The target was an acyl-CoA thioesterase from Acidobacteriota, possibly just one domain of the protein. The site was a stretch of beta strand together with its neighbouring strands, loops and helical residues.

Target sequence: MRDVRLPESSCTLRAEVWFRDLDAMGHVNNAVFFSYFEQVRTRYWLTLVGETPGERDLSRISFVVVHAECDYASPAYLGERLLIGCRITEVRRTSFVFEYKVVATEADSSDAAVRVVATGKSVQVLYSWSEKKPVPVSDELRKKIEAREGAGVKFRAG

Starting minibinder, 66 residues: SYYRARMDVKLFEGRDPETGEEVLVAPKRIEVTNLDTGEVRTYYYVEVITDDGGRITRVRVEEVES

Here is the predicted structure of the unmutated complex.
Amino acid sequence: MRDVRLPESSCTLRAEVWFRDLDAMGHVNNAVFFSYFEQVRTRYWLTLVGETPGERDLSRISFVVVHAECDYASPAYLGERLLIGCRITEVRRTSFVFEYKVVATEADSSDAAVRVVATGKSVQVLYSWSEKKPVPVSDELRKKIEAREGAGVKFRAG
Amino acid sequence: SYYRARMDVKLFEGRDPETGEEVLVAPKRIEVTNLDTGEVRTYYYVEVITDDGGRITRVRVEEVES
């Protein structure tokens, strides 16, 4: 990966590589990256839909991940600082796709991205707890996603 | 890339036997491929997901190799 920049629409999370995050070979454990993805997509979601009591409107819509991928481009080592970004790249009838990029950053005050560590993808299905089933991505939610992501997101029929 | 991880999840409706709370049960299958050697390791997890005020509660079950 040559481009260390995160897309401007990204929601981001900072993390530091800790001893407990390492596998026996001294590299960050694969499961840790899925945890990073979970954390940053949750932040994205909360920012997108807001934590508004009225919108708990009693349908209590959330999402459930049904597929995830992570490709490692470079090891991450103890003491490195990471920046994990995500954005929505595709919206389908009842689901949407996050893409992720993990970069290592300089340990100085610039915090500049210097290396792509990993990339990833996840597919989430919207779920209504009141209806107990997957539900369509509403027009309102589509508009919020489009406003945030612009031309960087594809909307599929359905 | 050195490694590729892929995760697939199926969703089942259930009820927590201790609390009576409605839950989603999400068995997860994770394949981790070492792209240098072709070795694949498969991990199975069961996640229990609740919508308790918009929260997701996850329970990790011990790995079971296939």

All structures and binding effects here were predictions from modelled interfaces, and none was measured. Each mutant was built on the best binder so far, which I call the parent sequence. Mutations are always in the binder, and the residues they touch belong to the target.

The first mutant was Asp51Pro, in a loop. Asp51 had no assignable contacts, because the starting design could not be placed reliably. In terms of binding, the mutation presumably made the binder superior, and it became the parent sequence. Pro51 packed on the target's Trp129. A proline ring probably suited that aromatic surface better than a carboxylate, and may also have stiffened the loop.

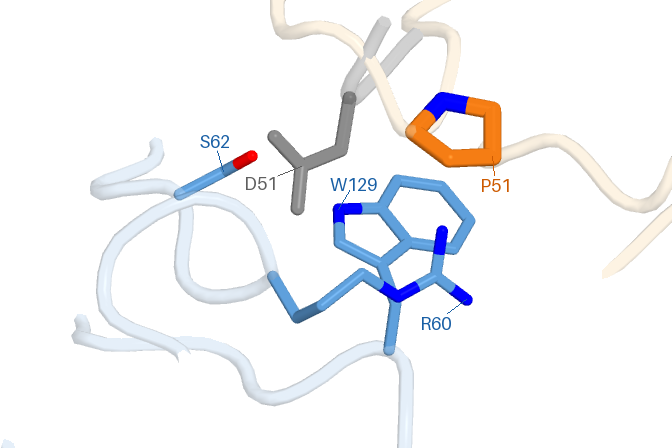
Asp51Pro near the target's Arg60, Ser62 and Trp129, with the old side chain gray, the new one orange and target residues blue. The close-ups each come from a single predicted structure, whose polar contacts are dashed; the text goes by what most predictions agree on, which may be fewer bonds.

Next came Met7Glu, Val9Glu, Glu13Pro and Pro51Ala together. In the binder's first strand, Met7 made backbone hydrogen bonds with the target's His67 and Ala68, Val9 paired with Val66, and Glu13 grazed Tyr127 and Lys132. Pro51 lay on Trp129. The predicted hold on the target loosened greatly, and no reliable pose remained. Putting charges where Met7 and Val9 packed on Ala68 and Val66 was a plausible cause, though no mutation was isolated.

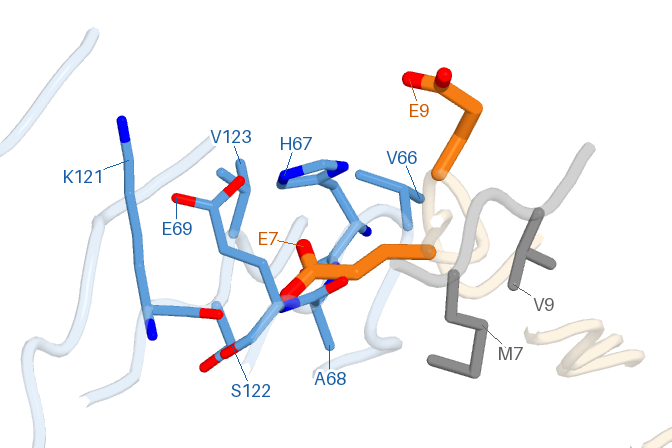
Met7Glu and Val9Glu laid onto the earlier pose, near the target's Val66, His67, Ala68 and Glu69.

Another mutant combined Tyr2Met, Tyr3Glu and Asp8Gly. Both tyrosines paired with and packed on the target's Tyr72, Tyr2 also covered Ala73 through Pro75, and Asp8 hydrogen-bonded to His67. The modelled interface was far worse than that of the parent sequence, and the binder's position became uncertain. Lost packing, a lost hydrogen bond and a flexible glycine in mid-strand could all have contributed.

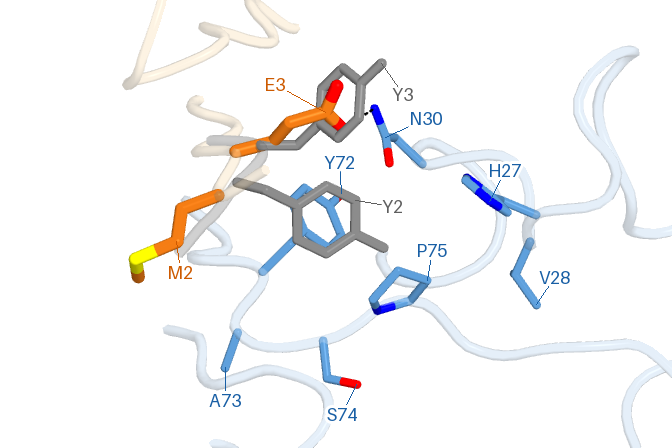
Tyr3Glu and Tyr2Met beside the target's Asn30 and Tyr72 through Pro75.

Tyr3Phe, Arg6Tyr and Leu24Lys were then tested together. Tyr3 lay against the target's Tyr72, Arg6 formed salt bridges with Glu69 and Asp71, and Leu24, in the second strand, packed on Tyr127 and Trp129. The set was predicted to be highly detrimental and gave no convincing complex. It removed salt bridges and put a charge against an aromatic patch, and either might have mattered.

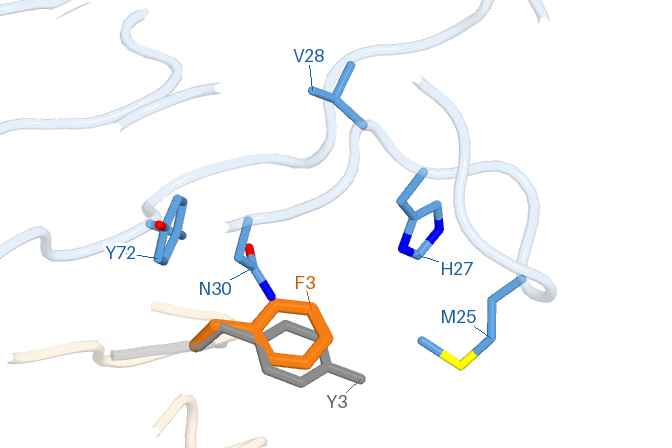
Tyr3Phe near the target's Met25, His27, Val28, Asn30 and Tyr72.

The following mutant carried Met7Tyr, Val9Phe and Arg55Lys. Met7 and Val9 packed on the target's Ala68 and Val66, while Arg55, in a loop, only brushed Phe63. Predicted affinity fell sharply, with no settled pose. Two aromatic rings may have been too bulky to let the backbones pair, although the three mutations could not be separated.

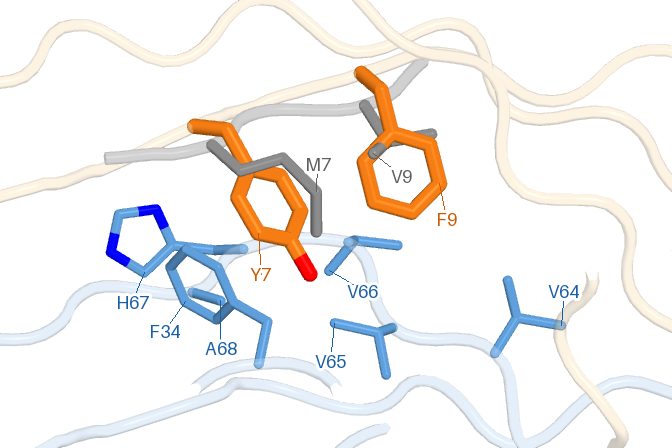
Met7Tyr and Val9Phe against the target's Phe34 and Val64 through Ala68.

Arg6Tyr was also evaluated alone, replacing the arginine that bridged the target's Glu69 and Asp71. This binder was expected to bind far more weakly than the parent sequence, and it could not be placed with confidence. The mutation was therefore damaging enough without Tyr3Phe or Leu24Lys. Lost salt bridges were one possible explanation, and a poor fit for the rigid ring was another.

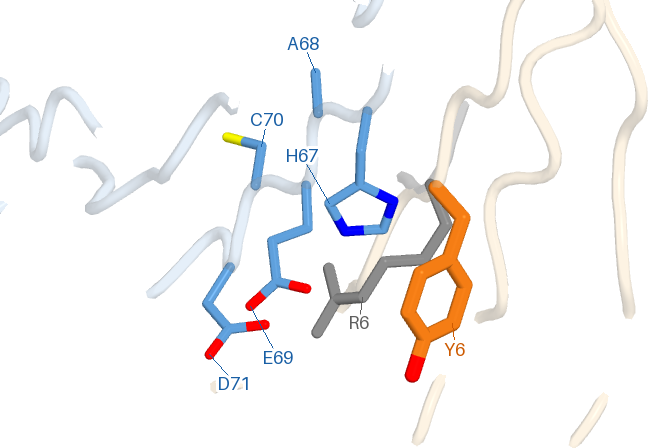
Arg6Tyr beside the target's His67 through Asp71.

Ala5Leu, Met7Leu and Val32Ile came as a group. Ala5 packed on the target's Phe34 and paired with Cys70, Met7 sat on Ala68, and Val32, in the second strand, touched Asn30. These mutations presumably left the binder inferior to the parent sequence, and its pose was unresolved. All three kept hydrophobic character, so I suspected shape, perhaps a leucine crowding the space next to Phe34.

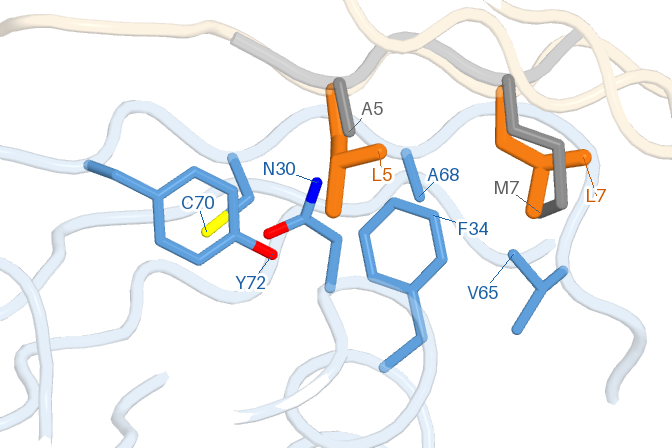
Ala5Leu and Met7Leu near the target's Asn30, Phe34, Ala68, Cys70 and Tyr72.

Arg6Glu reversed the charge of the residue that bridged the target's Glu69 and Asp71. The predicted hold tightened, and this became the parent sequence. Glu6 sat close to the like-charged Glu69, which by itself did not explain the gain. However, the binder's Arg4 now formed a salt bridge with Glu69, and Ala5 gained packing on Tyr72. Arg4 may have taken over the acidic patch, which suggested that the trouble with Tyr6 went beyond losing a positive charge.

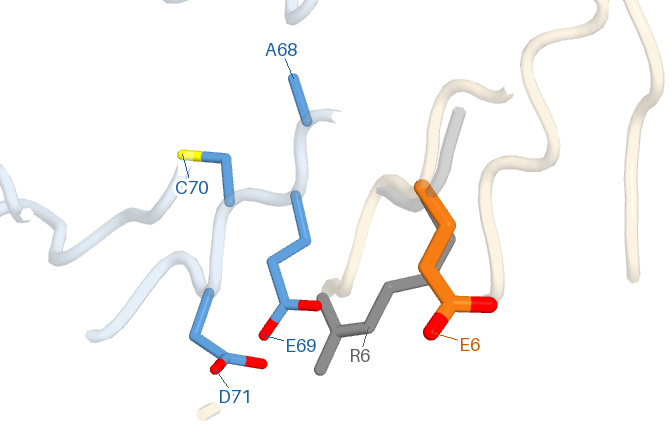
Arg6Glu beside the target's Ala68, Glu69, Cys70 and Asp71.

Glu22Asp shortened a second-strand residue that packed on and formed a salt bridge with the target's Lys132. The modelled interface was about equal to that of the parent sequence, which was retained. Asp22 lost the packing but kept the salt bridge, so charge seemed to matter more than length.

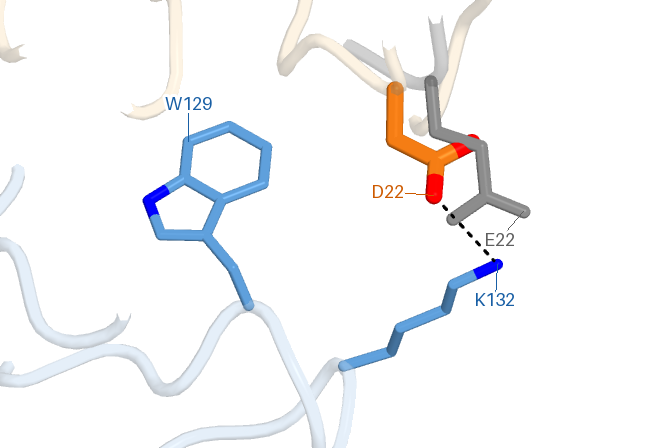
Glu22Asp near the target's Trp129 and Lys132.

Glu6Arg, Asp8Glu, Leu24Phe and Thr50Gln followed. Glu6 lay near the target's Glu69, Asp8 bonded to His67, Leu24 packed on Tyr127 and Trp129, and Thr50 grazed Trp129. The combination was predicted to be detrimental. Glu8 kept its hydrogen bond, Phe24 exchanged Tyr127 for Lys132, Gln50 had no steady contact, and the binder's Leu11 reached Tyr127. Arg6 made only glancing contacts, while Arg4 lost its bridge to Glu69 and Tyr2 its packing on Tyr72. The two arginines may have interfered with each other, but that was not tested separately.

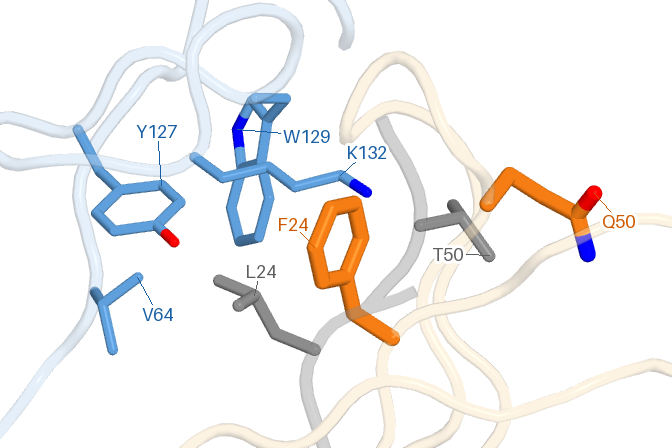
Leu24Phe and Thr50Gln near the target's Val64, Tyr127, Trp129 and Lys132.

Val23Ile enlarged a second-strand residue at the fringe of the target's Trp129. Predicted affinity held about level, and the parent sequence stayed. Ile23 made the same glancing contact, so the extra carbon apparently found little to pack against.

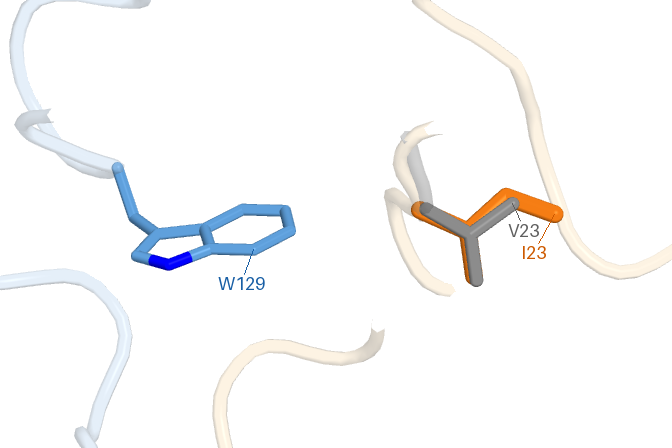
Val23Ile next to the target's Trp129.

Glu13Pro was then evaluated alone, where the glutamate skimmed the target's Tyr127 and Lys132. This binder was expected to bind more strongly, and it became the parent sequence. Pro13 had no steady contact itself. Elsewhere in the binder, Leu11 gained packing on Val66, Val9 lost it on Val65, and Arg15 approached the like-charged Lys132. The benefit was probably indirect, perhaps through a reshaped strand.

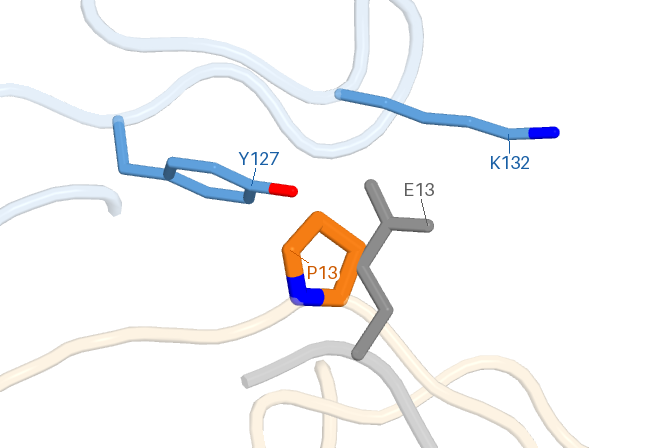
Glu13Pro near the target's Tyr127 and Lys132.

Ser1His, Tyr2Phe, Ala5Ser and Glu6Asp altered the binder's N-terminal end. Ser1 brushed the target's Arg2 and Asp71 through Ala73, Tyr2 covered Tyr72 through Pro75, Ala5 met Phe34 and Cys70, and Glu6 packed on His67 near Glu69. Binding was presumably far inferior to that of the parent sequence, with no dependable pose. The mutations were mostly conservative, and the contacts did not reveal which was responsible.

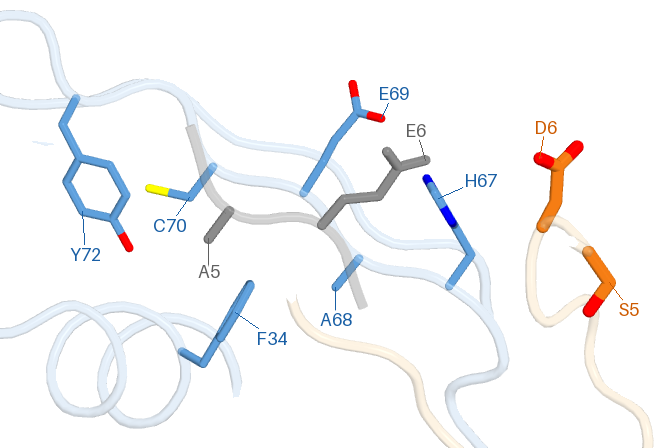
Ala5Ser and Glu6Asp laid onto the earlier pose, near the target's Phe34, His67, Glu69, Cys70 and Tyr72.

Glu22Asp and Val23Ile were next combined with Leu35Tyr. Glu22 bridged the target's Lys132, Val23 grazed Trp129, and Leu35, in a loop, had no steady partner. The predicted hold tightened, and all three were carried forward. Asp22 kept the bridge and added packing on Trp129, Ile23 still grazed that ring, and Tyr35 just reached Asp71. The first two had been neutral alone on an earlier parent sequence, so the gain could have come from Tyr35 or from the combination.

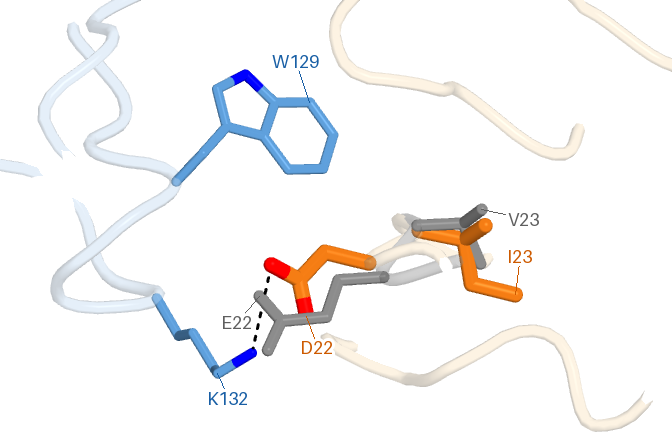
Glu22Asp and Val23Ile beside the target's Trp129 and Lys132.

Another mutant carried Tyr3Ala, Ala5Ser, Ala26Leu and Thr50Asn. Tyr3 paired with the target's Tyr72, Ala5 packed on Asn30 and Phe34 and paired with Cys70, Ala26 had no steady contact, and Thr50 skimmed Trp129. The modelled interface was better, making this the parent sequence. Ala3 kept both pairing and packing with Tyr72, so the ring was dispensable here. Ser5 stayed on Phe34 and Cys70 and added a hydrogen bond to Tyr72, Leu26 reached Val64, and Asn50 remained peripheral. The binder's Val9 also regained Val65 and Pro13 packed on Tyr127 and Lys132, while Arg4 lost packing on Asp71. The added polar and hydrophobic contacts plausibly shared the credit.

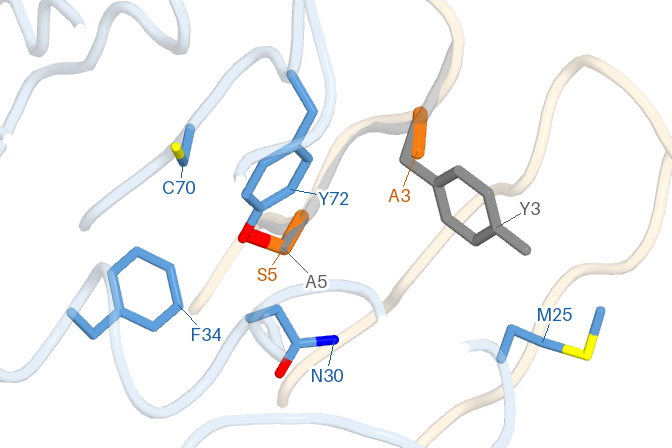
Ala5Ser and Tyr3Ala near the target's Met25, Asn30, Phe34, Cys70 and Tyr72.

Arg4Tyr replaced the arginine that formed salt bridges with the target's Glu69 and Asp71. It was predicted to be highly detrimental, and no reliable pose survived. Tyrosine could not supply the positive charge, and with glutamate at position 6, that acidic patch was probably left without a partner.

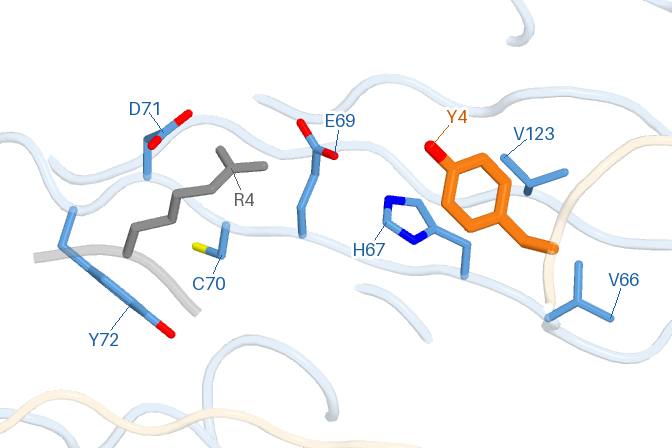
Arg4Tyr laid onto the earlier pose, near the target's Glu69, Cys70, Asp71 and Tyr72.

The best design thus carried Tyr3Ala, Ala5Ser, Arg6Glu, Glu13Pro, Glu22Asp, Val23Ile, Ala26Leu, Leu35Tyr, Thr50Asn and Asp51Pro. It had a confidently modelled interface and was predicted to bind far better than the starting design.

Final sequence: SYARSEMDVKLFPGRDPETGEDILVLPKRIEVTNYDTGEVRTYYYVEVINPDGGRITRVRVEEVES

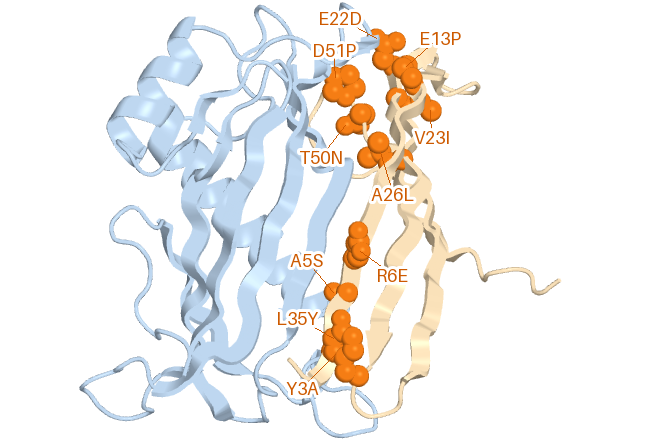
The final complex, with the target pale blue, the binder pale orange and side chains that differ from the start shown as orange spheres.

Overall, the predictions favored a binder whose positions 2 to 9 paired as a strand with the target's Val66 through Tyr72. Along it, they favored Tyr2 over Tyr72 to Pro75, a small residue at 5 against Phe34, Met7 and Val9 on Ala68 and Val66, and an acid at 8 for His67. The target's Glu69 and Asp71 were best served by arginine at binder position 4, with glutamate at 6.

A second patch, the target's Val64, Tyr127 and Trp129, suited nonpolar side chains such as the binder's Leu11, Pro13, Leu24, Leu26, Ile49 and Pro51, with an acid at 22 for the target's Lys132. The clearest thing to avoid was tyrosine at binder position 4 or 6. Charged or aromatic residues at 7 and 9, leucine at 5, and lysine or phenylalanine at 24 also looked unfavorable, though they were only tested alongside other mutations.